Designing a minibinder against a bacterial methyltransferase

A proline at the end of a strand, with a helix lying alongside, marks the binding site on the target, bacterial cobalt-precorrin-6B C(15)-methyltransferase (decarboxylating). All structures and outcomes described here are computed rather than measured.

Target sequence: MKDELFLRGENVPMTKEAVRALALSKLELHRASHLIDVGAGTGSVSIEAALQFPSLQVTAIERNPAALRLLDENRQRFACGNIDILPGEAPMTITGKADAVFMGGSGGHLTALIDWAMGHLHPGGRLVMTFILQENLHSALAHLAHIGACRMDCVQLQLSSLTPLGAGHYFKPNNPVFVIACQKEENHVRDI

Starting minibinder, 86 residues: LYYDKSFFDDYEGDKYYNLEYYEGLFEYYIKKFRKKYGLPDDGDYSLDSLDDEEAKAFFYWLYKERGFSKNFARNLYKALMKRRYQ

Predicted starting complex, target first:
Amino acid sequence: MKDELFLRGENVPMTKEAVRALALSKLELHRASHLIDVGAGTGSVSIEAALQFPSLQVTAIERNPAALRLLDENRQRFACGNIDILPGEAPMTITGKADAVFMGGSGGHLTALIDWAMGHLHPGGRLVMTFILQENLHSALAHLAHIGACRMDCVQLQLSSLTPLGAGHYFKPNNPVFVIACQKEENHVRDI
Amino acid sequence: LYYDKSFFDDYEGDKYYNLEYYEGLFEYYIKKFRKKYGLPDDGDYSLDSLDDEEAKAFFYWLYKERGFSKNFARNLYKALMKRRYQ
Repeated sequence: MKDELFLRGENVPMTKEAVRALALSKLELHRASHLIDVGAGTGSVSIEAALQFPSLQVTAIERNPAALRLLDENRQRFACGNIDILPGEAPMTITGKADAVFMGGSGGHLTALIDWAMGHLHPGGRLVMTFILQENLHSALAHLAHIGACRMDCVQLQLSSLTPLGAGHYFKPNNPVFVIACQKEENHVRDI
Repeated sequence: LYYDKSFFDDYEGDKYYNLEYYEGLFEYYIKKFRKKYGLPDDGDYSLDSLDDEEAKAFFYWLYKERGFSKNFARNLYKALMKRRYQ
């Protein structure tokens, strides 16, 4: 979905189209029943997921009142009845587990947030995270290795958009975005 | 005004929400709630402007019509009743 389709505020970040498309692919939602979107912002990830997969239940976690209004308005605009808006901040108590968790950035306490996400995943569930800061990327990779996350994958996404400049055009680069995807360990194979 | 009476029954609550932090959000939605249901508009959109039955209908509407989570609506209703009646 194009970024322009979503209502935006100046102080509410949004996962951009190319990063969002890659993140949604790595979440493997075609076999998921429940997605948790941590820090949903404008709701772009939640809404695109809900529209692509009408049977998917989405729990969109957001703490910021301005972002919650945008999330609700965007949800209403696209008629996504399969999105529940959950005001709050992870780590927090949620009933049930998910097949996929998306985190589009990090505050402090990244290792606690990763542990929380893993605790809310079913075995074989997918975790996808995005980062712009190398320090957070390195902390996430180290912690995921420490807790034994499976099917680890990390890519650097670099984009340049054709942009007008005077009478001509140039390719304006975006800041690189790092995308980590991994999986919670499957249930123990019986007696092997 | 409508709400499912069982929606608020027997809920223990697993998170305590800060009503003051969300006050601006409630003022925004109370205004929309009153407009939707043709309620009097005296310009007071505070939570205190709702009596107990109106508060139940309002938080149920947040869940049912605006897509806010059931637990959020129930926990905030409990927080409001605790503030009113201790």

Target P87 is surrounded by binder Y17, Y22, F68 and F72. The binder's first helix lies against target L68, R69, D72 and E73, while binder loop residues G67 and S69 form backbone hydrogen bonds with target I85.

The first design makes the edit R66I in the binder's second helix, where the arginine forms a salt bridge with target D72 and rests against Q76. It ranks far worse than the start. No reliable binding pose emerges, possibly because a short, branched hydrocarbon suits neither this polar patch nor a helix.

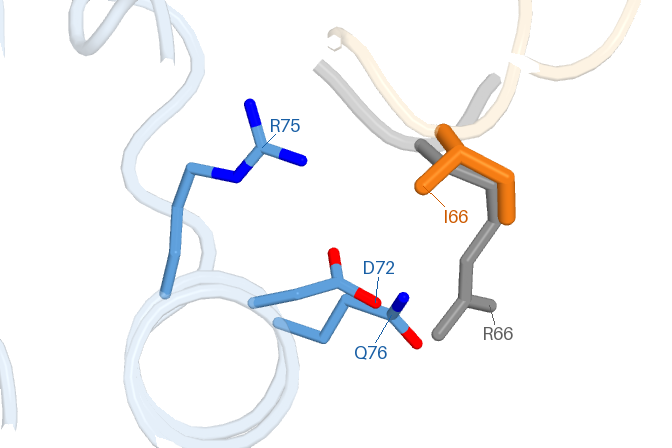
R66I near target D72, R75 and Q76, with the old side chain gray, the new one orange and target residues blue. Each close-up shows one of several predicted models, with close polar atoms joined by dashes; the text counts only contacts that most of the models share.

F72L replaces a ring in the binder's third helix that lies against target P87. This design ranks lower than the start. Its placement on the target is uncertain; a flat ring probably covers the proline better than leucine can.

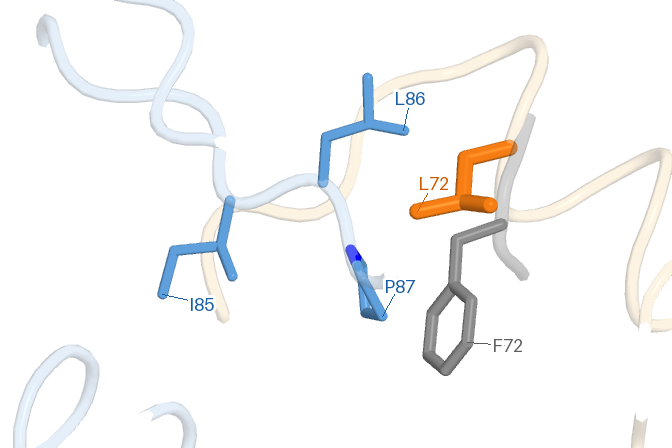
F72L beside target I85, L86 and P87.

R66K exchanges the arginine that contacts target D72 and Q76 for lysine. The ranking is about the same, and R66 stays. Lysine touches D72 without a salt bridge, while binder L25 gains contact with target P65 and the binder E65 backbone bonds to target R75. A long, positive side chain may be enough here.

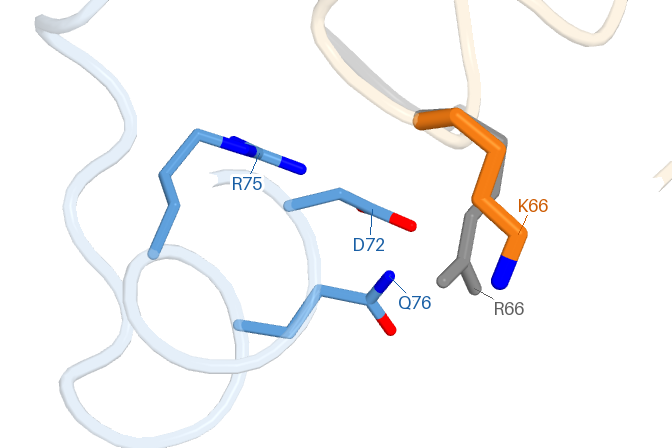
R66K with target D72, R75 and Q76.

In the binder's first helix, Y28Q replaces a tyrosine that leans on target R69 and hydrogen-bonds to E73. The design ranks worse than the start. Glutamine touches and hydrogen-bonds to R69, but the E73 bond disappears and binder L25 loses target L68. Tyrosine seems better able to span the two charged residues.

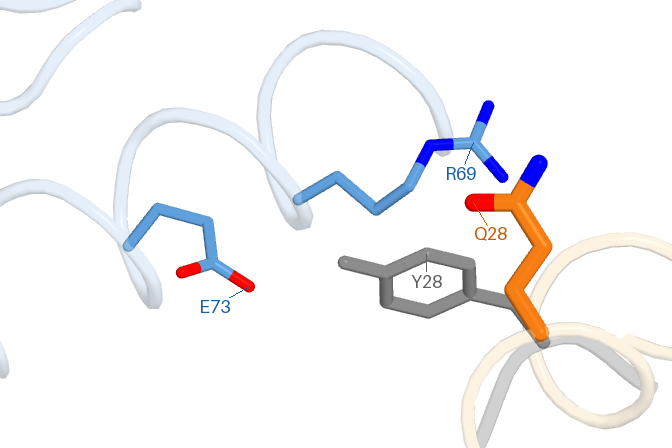
Y28Q facing target R69 and E73.

R66V puts valine in place of the arginine paired with target D72. The edit is predicted to destabilize the complex. No dependable pose is found, and the likely reason is the one suggested for isoleucine: valine lacks both length and charge, and branches next to the backbone.

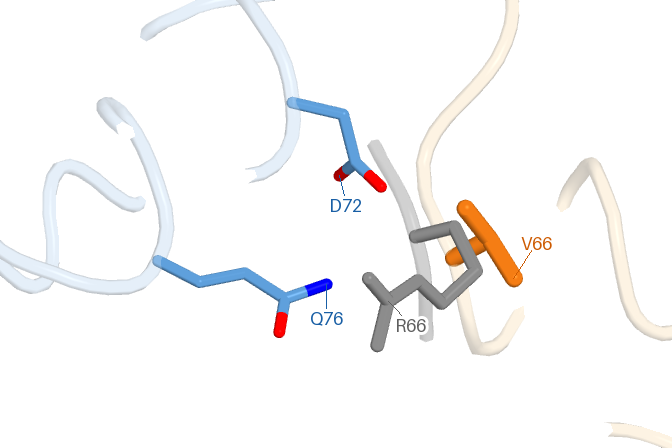
R66V near target D72 and Q76.

Y22T/Y28L changes two tyrosines of the binder's first helix, Y22 on target P87 and Y28 on target R69 and E73. The pair ranks far lower than the start. The pose is unresolved; lost aromatic surface is a plausible cause, though the blame cannot be divided between the edits.

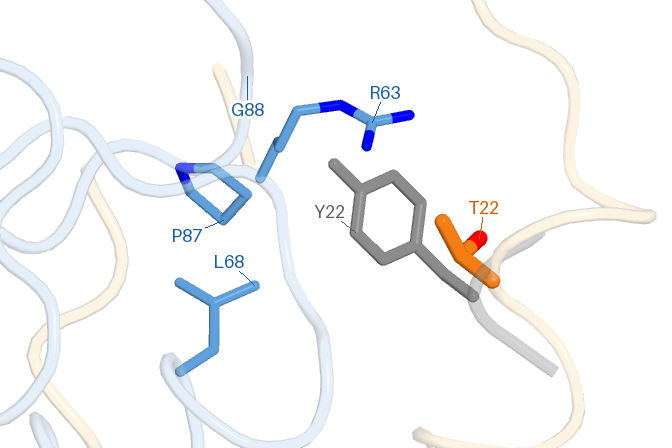
Y22T laid onto the earlier design's pose, with target R63, L68, P87 and G88.

D14N/Y29R alters a binder loop aspartate that grazes target T93 and a first-helix tyrosine that touches and hydrogen-bonds to target D72. This design ranks far worse, leaving the start as the best design so far. It cannot be placed with confidence. Arginine might seem a natural partner for D72, but perhaps cannot reproduce the ring's fit; D14N may also contribute.

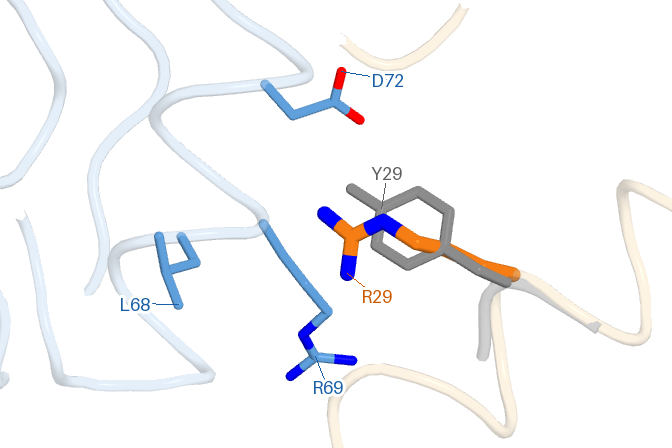
Y29R laid onto the earlier design's pose, with target L68, R69 and D72.

K15Y changes a binder loop lysine that has no lasting contact with the target. The design ranks far higher, and the edit is carried forward. The tyrosine settles against target M92, probably extending the buried nonpolar surface. Elsewhere, binder Y17 gains packing with target P87 and binder L25 with target P65, while binder R66 trades its contact with target Q76 for a salt bridge to E73.

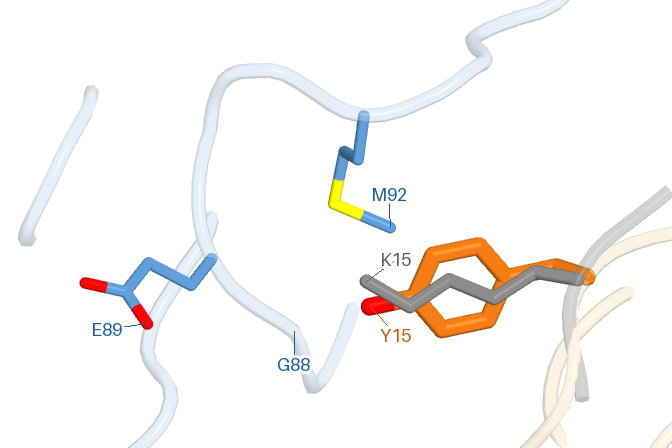
K15Y beside target G88, E89 and M92.

With Y15 in place, F72L again removes the binder ring that lies on target P87. The result ranks far worse than the best design so far. Leucine reaches target L86 and P87, and binder Y22 bonds to the target G88 backbone, but binder Y15 loses target M92 and binder Y17 loses P87. The ring may help organize these neighbouring contacts.

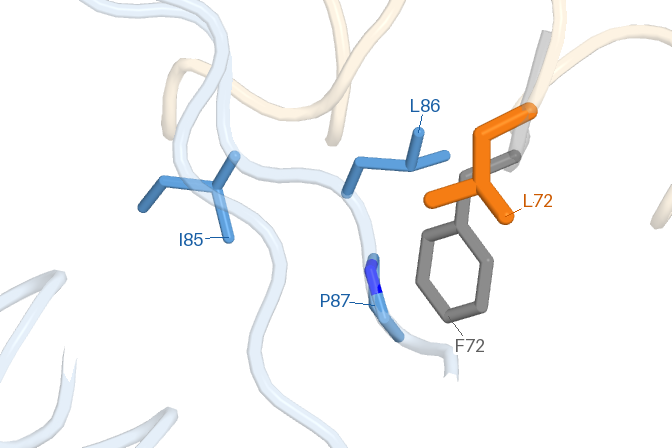
F72L with target I85, L86 and P87.

F72I substitutes isoleucine for the same phenylalanine over target P87. It is predicted to destabilize the complex greatly. Isoleucine touches target L86 and P87, and binder Y22 gains target R63, L68 and G88, but binder L25 loses target P65 and binder F68 loses target I85. Hydrophobicity alone appears insufficient at this position.

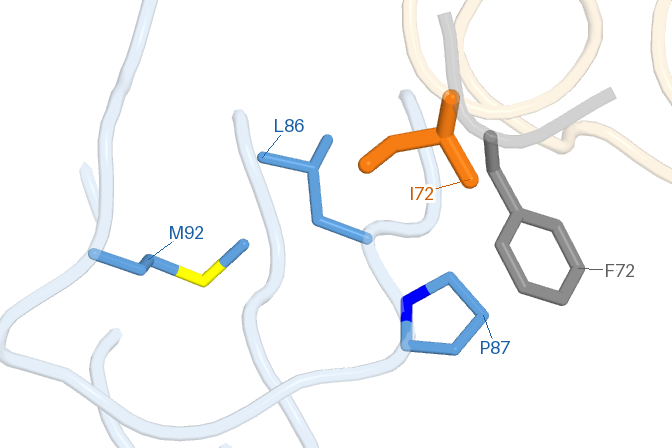
F72I with target L86, P87 and M92.

S69Q lengthens a binder loop residue that touches target L86 and shares a backbone hydrogen bond with I85. This design ranks better and becomes the best design so far. Glutamine keeps both interactions and also lies against target D84, while binder Y15 gains target G88. The longer side chain likely covers more of the strand without disturbing the backbone pairing.

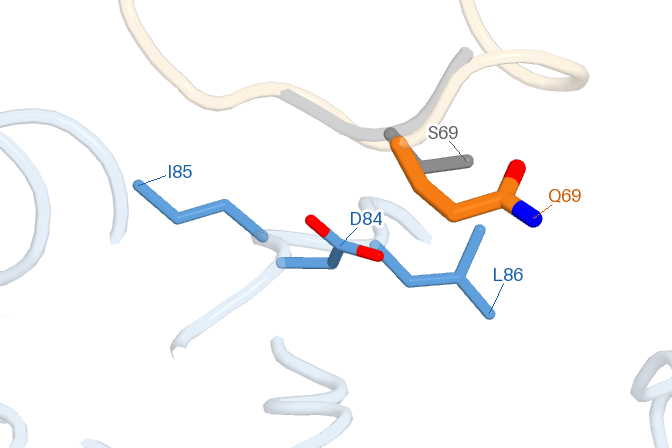
S69Q along target D84, I85 and L86.

Y17I/F72Y changes two binder residues that rest on target P87; Y17, in a loop, also hydrogen-bonds to its backbone. The design ranks higher, and both edits are kept. I17 makes no persistent contact, whereas Y72 covers target L86 and P87. Binder Y22 gains target R63 and a bond to the G88 backbone, and binder Y15 moves from target G88 and M92 to T93, which binder D14 releases. Keeping a ring at binder position 72 fits the earlier results, but neither edit can be credited alone.

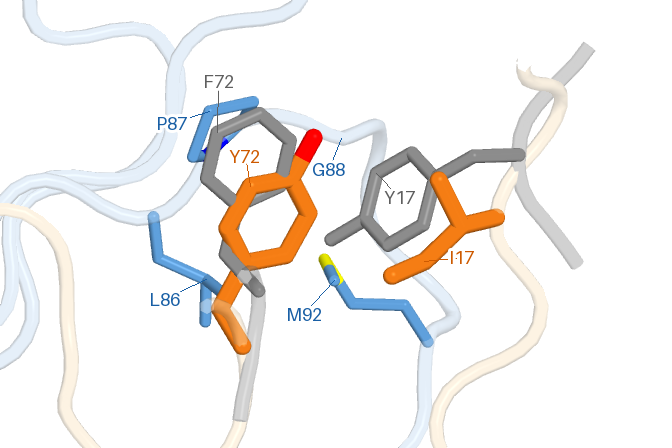
Y17I/F72Y near target L86, P87, G88 and M92.

G67R adds a side chain to the binder loop glycine whose backbone pairs with target I85. The ranking hardly changes, so G67 stays. Arginine preserves the pairing, touches target R75, bonds to the G81 and I83 backbones and forms a salt bridge with D84. The hydrogen bond to target Q76 passes from binder E65 to R66. The contacts do not explain the lack of gain, although ordering and desolvating an arginine may offset them.

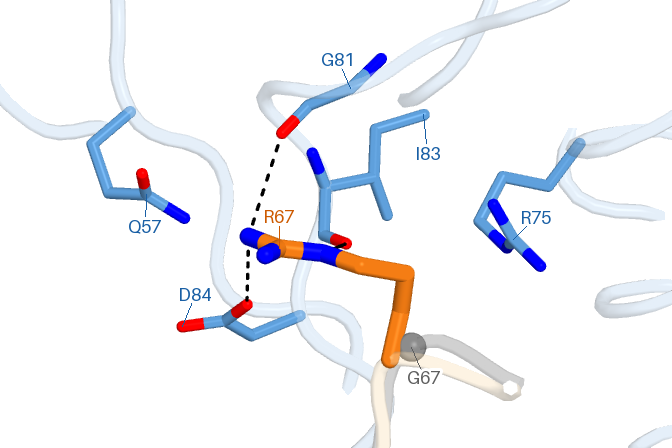
G67R among target Q57, R75, G81, I83 and D84.

L25M replaces a leucine in the binder's first helix that nestles among target P65, L68 and R69. The design ranks far lower than the best design so far. The binder shifts, methionine finds no stable contact, and binder Y22 and E65 lose target L68 and Q76, respectively. Leucine's compact, branched shape probably seats the helix.

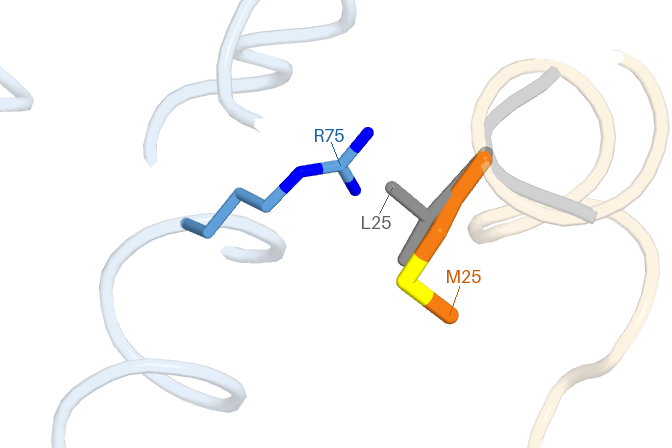
L25M with target R75, the old binder laid onto the new pose.

Y29N shortens the binder tyrosine that lies against target D72 and hydrogen-bonds to it. This edit is predicted to destabilize the complex strongly and is not kept. In the shifted pose, asparagine only brushes target I85, and binder L25 loses target P65 and R69. As with the design containing Y29R, a polar group seems no substitute for a hydroxyl held out on a rigid ring.

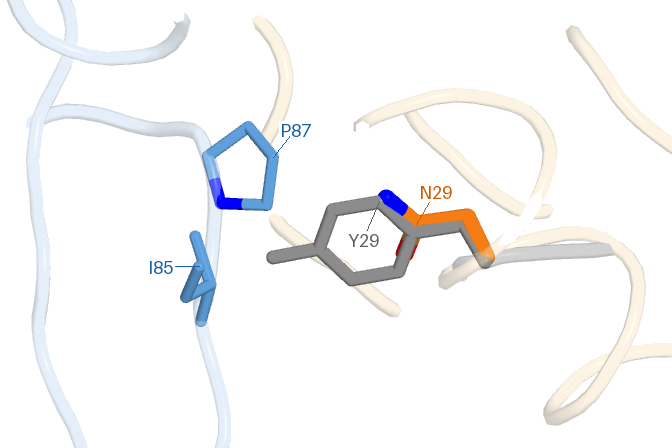
Y29N with target I85 and P87, the old binder laid onto the new pose.

The best design overall is K15Y/Y17I/S69Q/F72Y. It ranks far better than the start, and its interface is predicted with confidence.

Final sequence: LYYDKSFFDDYEGDYYINLEYYEGLFEYYIKKFRKKYGLPDDGDYSLDSLDDEEAKAFFYWLYKERGFQKNYARNLYKALMKRRYQ

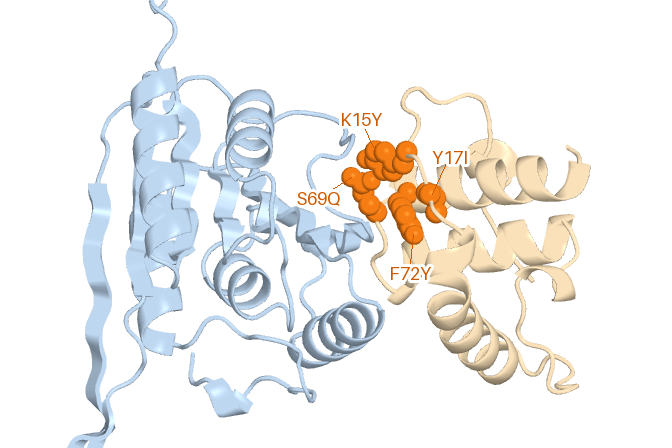
The final complex, with the target pale blue, the binder pale orange and side chains that differ from the start as orange spheres.

Along the target strand, the predictions favor aromatic cover for P87, supplied by binder Y22, F68 and Y72, and backbone pairing with target I85 through binder positions 67 and 69. Glutamine is preferred to serine at 69, while arginine at 67 brings no clear benefit. A tyrosine at binder position 15 extends the interface, in the final model to target L86, T93, I94 and T95.

Along the target helix, they favor binder leucine at 25 against target P65, L68 and R69, tyrosines at 28 and 29 to reach target E73 and D72, and arginine or lysine at 66. They disfavor isoleucine or valine at binder position 66, leucine or isoleucine at 72, methionine at 25, and smaller amides in place of the rings at 28 and 29.